User: How does a binder cover a patch of aromatic side chains bordered by both acids and lysines? That is the problem posed by this DUF1033 family protein from Rossellomorea.

Target: MEKRWRVVSTKSDAEPWWFFDGWEKDIMEEWTFKDKHDAIEKYIKDIQSFQEKFPHKKMKKYHSIAFWDKREVAFCEACDDDLQVYHGLILFEDDKPMVIIDDSETAYKIDESMKTNR

Starting nanobody, numbered sequentially along the chain: QVQLVESGGGSVQAGGSLRLSCAASGNISSLDVMGWFRQAPGKEREGVAALDLENGRPYYADSVKGRFTVSLDNAKNTVYLQMNSLKPEDTALYYCAAADLEGPFSFSYGADGAYWGQGTQVTVSA

Predicted structure:
Amino acid sequence: MEKRWRVVSTKSDAEPWWFFDGWEKDIMEEWTFKDKHDAIEKYIKDIQSFQEKFPHKKMKKYHSIAFWDKREVAFCEACDDDLQVYHGLILFEDDKPMVIIDDSETAYKIDESMKTNR
Amino acid sequence: QVQLVESGGGSVQAGGSLRLSCAASGNISSLDVMGWFRQAPGKEREGVAALDLENGRPYYADSVKGRFTVSLDNAKNTVYLQMNSLKPEDTALYYCAAADLEGPFSFSYGADGAYWGQGTQVTVSA
Repeated sequence: MEKRWRVVSTKSDAEPWWFFDGWEKDIMEEWTFKDKHDAIEKYIKDIQSFQEKFPHKKMKKYHSIAFWDKREVAFCEACDDDLQVYHGLILFEDDKPMVIIDDSETAYKIDESMKTNR
Repeated sequence: QVQLVESGGGSVQAGGSLRLSCAASGNISSLDVMGWFRQAPGKEREGVAALDLENGRPYYADSVKGRFTVSLDNAKNTVYLQMNSLKPEDTALYYCAAADLEGPFSFSYGADGAYWGQGTQVTVSA
């Protein structure tokens, strides 16, 4: 019953906000915090780091961000085609994506972090 | 304000094909995504496929990749799910879902503001 926050990175042929069954197999790194502010700081740091690596990004609901390079694709044998590879960042509160819509301070910090690199 | 109506369900033998349709009506201009979920008896509802309405890109659950194809007919505001090589494990009630630009959308965690159809049954016999 101990509250925790997690910052999770993924690598997948789908953006992180879809959360299809089995999405956890795509987790690359996971960081757990007992302090909400520490988790938000890590999330923002990771946004900045990923922006240095990947030229494209899109955010949904503040808790999920996709980063990609158009040249990074993965062959899908079942599809007989290449699929875009996405690097995801996700902010969790306990076992669910963190609900940020009513937390204007956190939303502002995330919005500002997304502006520092294209 | 958005209504979704599924059709095309039915019974088929393993290896067969079905095409589901989801017709959208109402204030549909703001929708960002349309997709398909399914729920088998005694199981949790699971995401099957989704179509990003901004760029037309489809997404699939691993269990259906290569067998199912999602597509859109803009003129009819209808999303299709073409299901090929059907297996008994695909038996479920299939739901169409849609979300607007502002709505949180998650096939695993629920989505406030998502619109749902009533469902159409697909039964695949051995």

Expert: It has to bury rings while accommodating the charges around them. The target's W18, F19 and F20 lie among acidic D13, E15, D21 and E24, with K58, K60 and K61 also bordering the site. All structures and binding outcomes here are computed predictions, not measurements.

User: Quick check on S to R at binder position 108, in CDR3: predicted gain, loss or wash?

Expert: A gain, making this design the incumbent. Serine hydrogen-bonds to the backbone of target F19. Arginine keeps the backbone-to-backbone bond there and adds salt bridges to target D21 and E24, which probably explains the improvement.

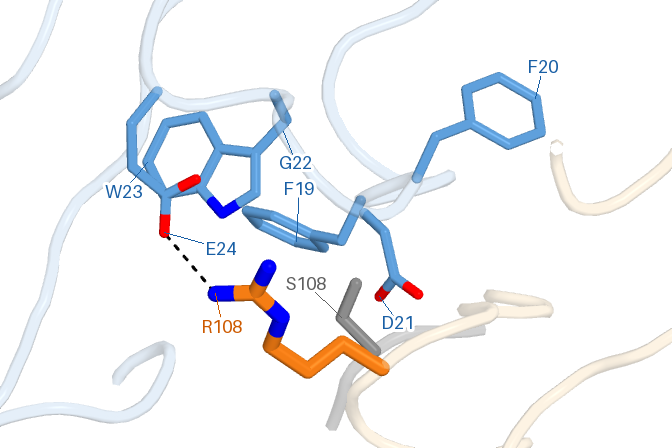
S to R at 108 near target F19, D21 and E24, with the old side chain gray, the new orange and target residues blue. The close-ups each come from a single predicted structure, whose polar contacts are dashed; the text goes by what most predictions agree on, which may be fewer bonds.

User: Would Y to N at position 109 be predicted to bind better or worse than the incumbent?

Expert: Far worse. Tyrosine lies against target F19, K96 and P97 and hydrogen-bonds to the backbone of D95. The variant cannot be placed reliably, plausibly because asparagine is too small and polar to replace the ring.

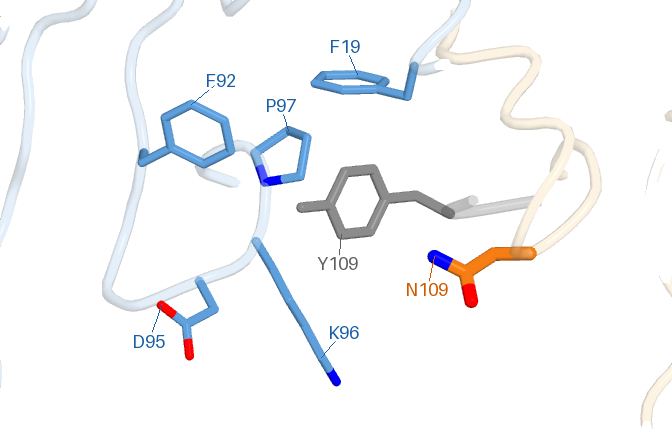
Y to N at 109 near target F19, D95, K96 and P97.

User: Does S to A at position 106 make the modelled binder stickier?

Expert: No, less sticky. Serine only grazes target W17, W18 and F19, yet alanine leaves the binding arrangement uncertain. The hydroxyl may support the loop's shape, but the contacts don't settle it.

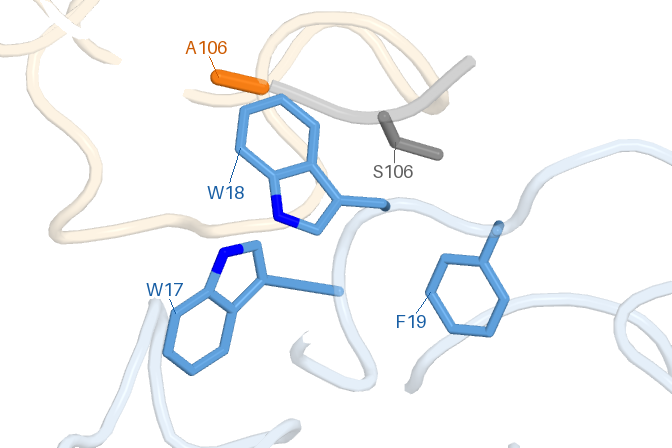
S to A at 106, overlaid on the earlier pose, near target W17, W18 and F19.

User: Would P to E at position 104, with S to V at 106, worsen or improve predicted binding?

Expert: Worsen it greatly. Proline rests against target K61, and although glutamate might seem to suit a lysine, no dependable pose emerges. Neither substitution can be blamed alone.

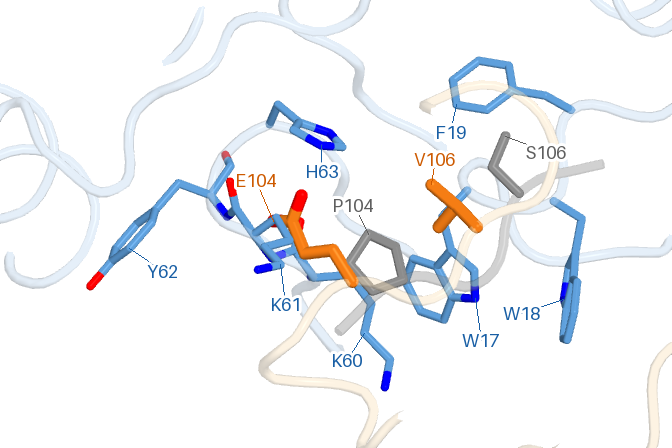
P to E at 104 and S to V at 106, overlaid on the earlier pose, near target W18, F19 and K61.

User: S to D at position 106 and Y to P at 109: predicted gain, loss or wash?

Expert: A large loss, again without a trustworthy pose. Proline removes the ring that meets target F19, K96 and P97, while aspartate brings charge beside aromatics. Either could contribute.

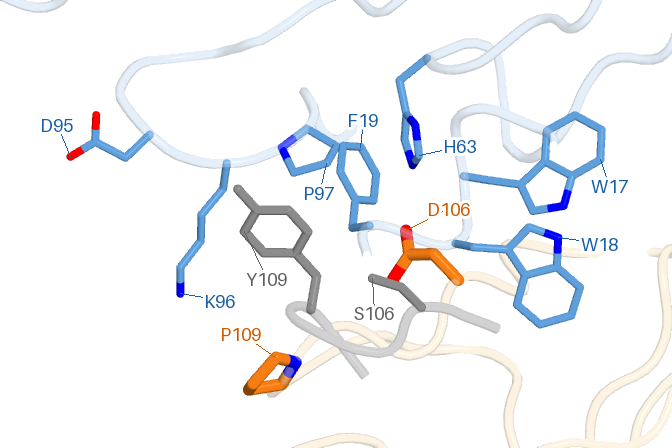
S to D at 106 and Y to P at 109, overlaid on the earlier pose, near target W18, F19 and P97.

User: Is A to S at position 111 expected to bind better or worse than the incumbent?

Expert: Worse. Neither residue touches the target consistently, so the contacts don't explain this result.

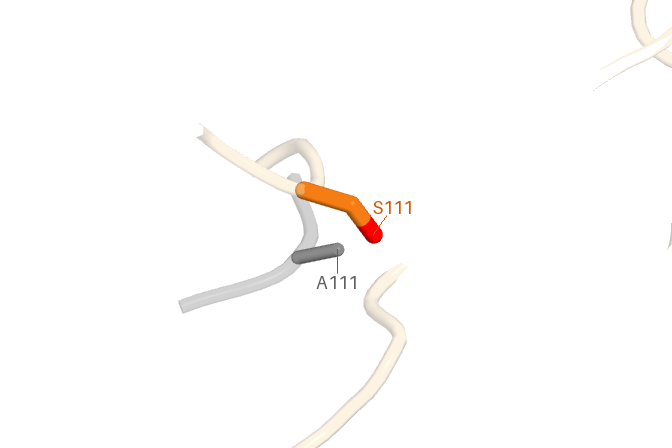
A to S at 111, with no target residue close enough to draw.

User: Does S to N at position 106, with Y to F at 109, make the binder stickier in the predictions?

Expert: No, less sticky. Asparagine meets target F19, and phenylalanine sits against F19, F92 and K96. The P97 contact and the hydrogen bond to D95 are gone. That bond may matter, though the paired substitution prevents a firm conclusion.

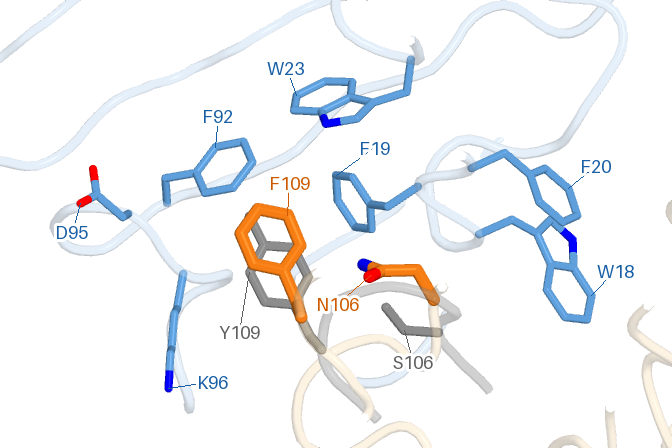
S to N at 106 and Y to F at 109 near target F19, F92, D95 and K96.

User: Would Y to R at position 59, in CDR2, worsen or improve modelled binding?

Expert: Improve it, so R59 joins R108 in the incumbent. Arginine retains tyrosine's contacts with target W18 and F20, turns the E15 hydrogen bond into a salt bridge, touches A14 and hydrogen-bonds to Y86. Its long chain and charged tip seem suited to rings beside an acid, although binder R108 loses its backbone bond to target F19.

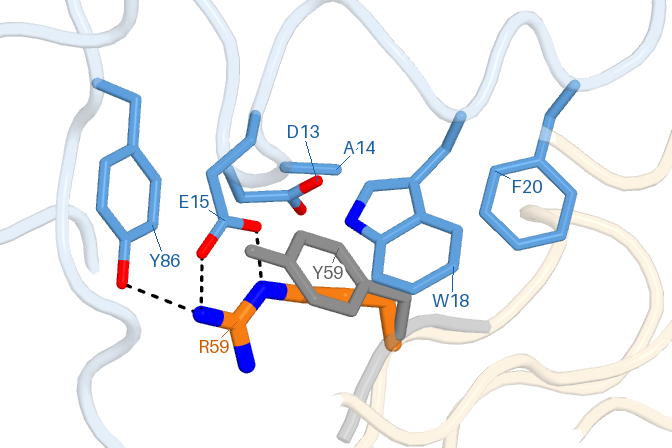
Y to R at 59, with the old binder overlaid on the new pose, near target E15, W18, F20 and Y86.

User: L to R at position 51 and E to Q at 54: a computed gain, loss or wash?

Expert: A loss. Position 51 makes no lasting target contact either way, while glutamine gives up the salt bridge to target K58. Binder D32 picks up that lysine, so the cost could also come from arginine disturbing the binder itself.

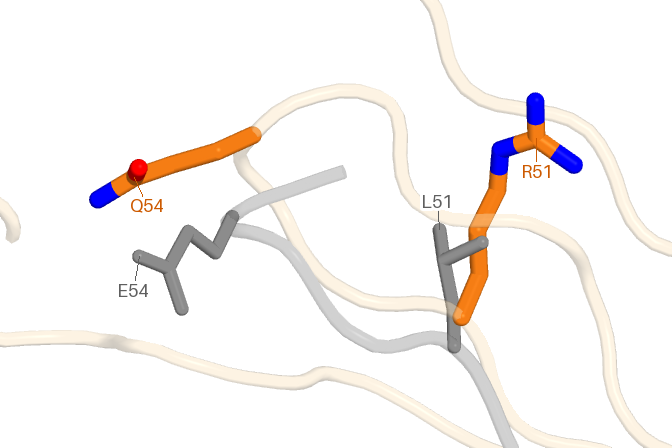
L to R at 51 and E to Q at 54, with the old binder overlaid on the new pose and no target residue close enough to draw.

User: Would F to V at position 105 be predicted to bind better or worse than the incumbent?

Expert: Worse. Phenylalanine presses against target W18, whereas valine only brushes W17 and W18. The shorter side chain probably covers too little of the tryptophan.

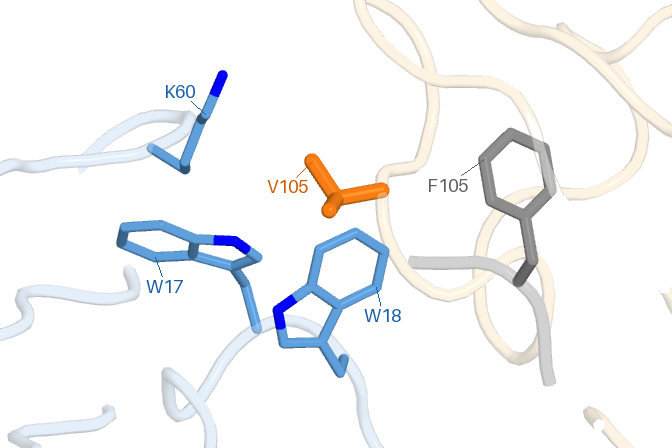
F to V at 105, with the old binder overlaid on the new pose, near target W17 and W18.

User: Does V to T at position 33, in CDR1, with P to T at 104, make the modelled binder stickier?

Expert: Yes, and both enter the incumbent. T33 keeps valine's contact with target W18. T104 settles against target K60 and K61, where proline only skimmed W17 and K61. Binder D32 gains a salt bridge to K58, D100 gains a backbone hydrogen bond with K60, and binder E46 no longer sits close to the like-charged D21. A better fit along the lysines is plausible, but neither substitution earns the credit alone.

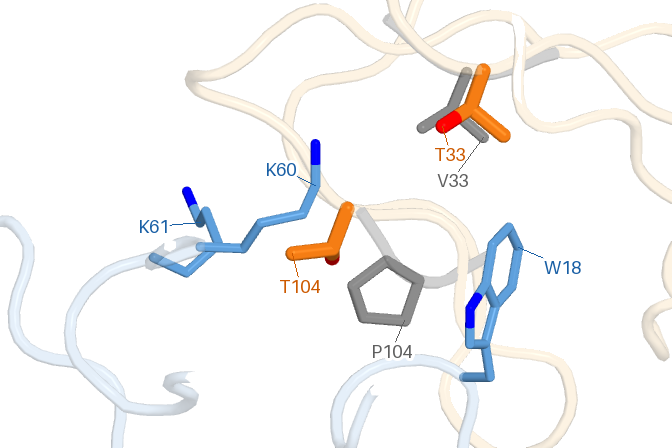
V to T at 33 and P to T at 104, with the old binder overlaid on the new pose, near target W18, K60 and K61.

User: Would reverting R to Y at position 59 now worsen or improve predicted binding?

Expert: Neither; it is about the same, and R59 stays. Tyrosine gives up contacts with target D13 and A14 but still covers W18 and F20 and hydrogen-bonds to E15. Arginine's earlier advantage apparently depends on the rest of the design.

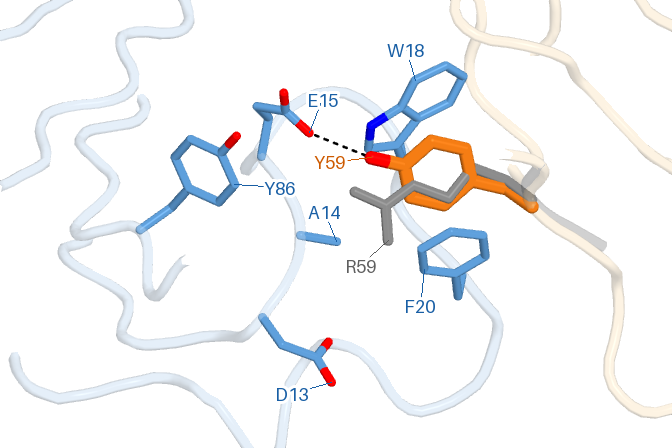
R to Y at 59 near target D13, E15, W18 and F20.

User: T to P at position 33: predicted gain, loss or wash?

Expert: A large loss. Proline still touches target W18, but binder D100 loses its bond to K60 and binder D112 leaves K61. Proline's constrained backbone, which lacks an amide hydrogen, may disturb the neighbouring loops.

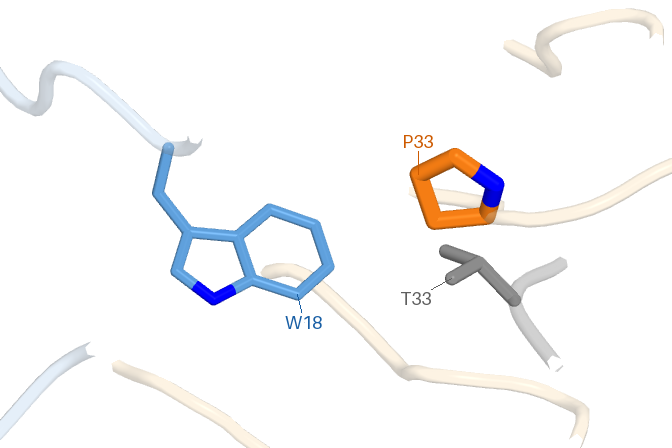
T to P at 33 beside target W18.

User: Is S to I at position 106, with F to V at 107, expected to bind better or worse than the incumbent?

Expert: Far worse. Isoleucine touches target F19, but valine loses phenylalanine's contacts with W18 and F20 and its backbone bond to W18. Binder R108's backbone bond to F19 goes too. Losing the ring is a likely cause, though it isn't isolated.

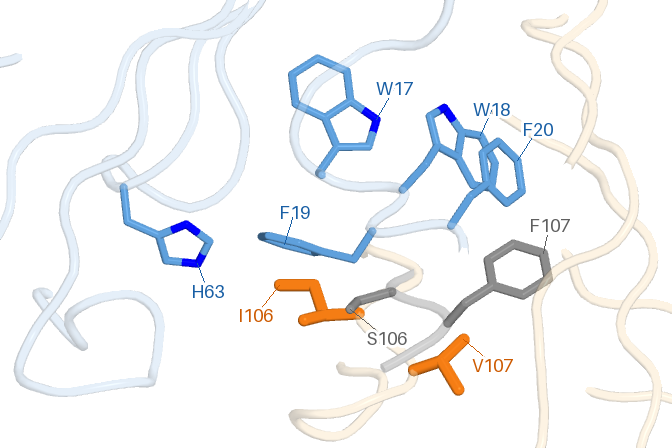
S to I at 106 and F to V at 107 near target W18, F19 and F20.

User: Does F to H at position 105 make the binder stickier in the predictions?

Expert: No, far less sticky. Histidine leaves target W18 and only grazes K61 and H63. The pose shifts, and binder D100 and G103 lose their bonds to K60. Taken with valine's result, this suggests the position needs both size and hydrophobicity.

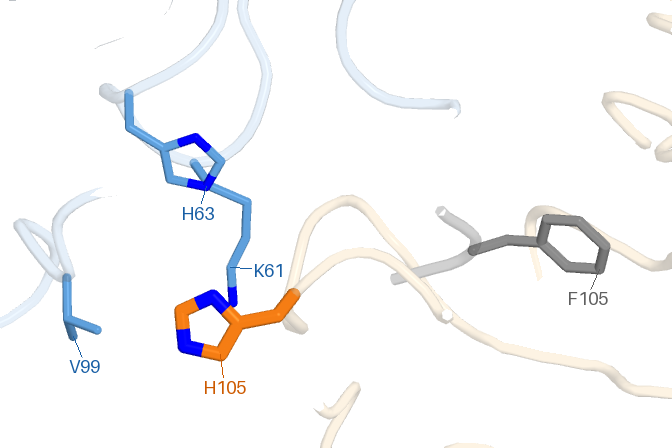
F to H at 105, with the old binder overlaid on the new pose, near target K61 and H63.

User: Would G to M at position 103 worsen or improve modelled binding?

Expert: Worsen it. Glycine makes a backbone hydrogen bond with target K60, while methionine just brushes K61. Binder D100 and T104 also lose their hold on those lysines, suggesting that this stretch relies on glycine's small size or flexibility.

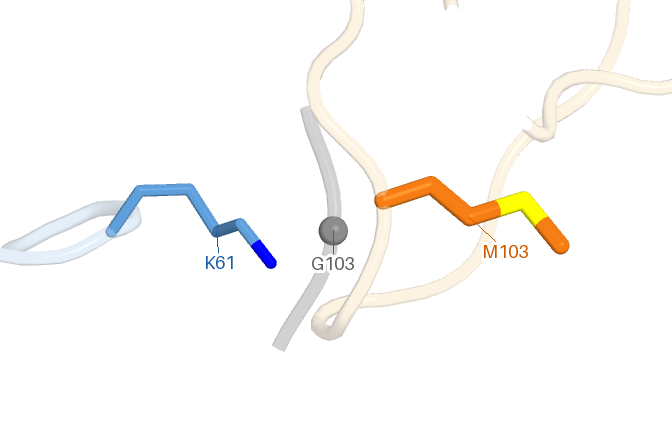
G to M at 103 near target K61.

User: Which design comes out best overall?

Expert: The one carrying T33, R59, T104 and R108. It is predicted to bind far better than the start, with a confidently modelled interface.

Its sequence: QVQLVESGGGSVQAGGSLRLSCAASGNISSLDTMGWFRQAPGKEREGVAALDLENGRPRYADSVKGRFTVSLDNAKNTVYLQMNSLKPEDTALYYCAAADLEGTFSFRYGADGAYWGQGTQVTVSA

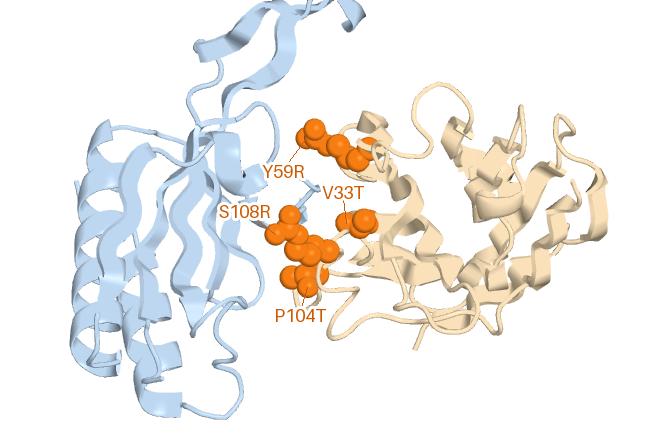
The final complex, with target pale blue, binder pale orange and side chains that differ from the start as orange spheres.

User: So what does this target want from a binder?

Expert: The predictions favor large hydrophobic rings over its aromatic patch: binder F105 on W18, F107 on W18 and F20, and Y109 on F19, K96 and P97. Around these, they favor arginine at 108 for target D21 and E24, and arginine or tyrosine at 59 to span the rings and E15. Along target K58, K60 and K61, the best design has acidic D32, E54 and D112, glycine at 103 and threonine at 104, with threonine at 33 against W18.

They disfavor smaller or more polar replacements for the CDR3 rings, proline at 33, bulk at 103 and serine at 111. Serine at 106 also looks worth keeping despite its light contact: every design replacing it fares worse, although only alanine appears on its own.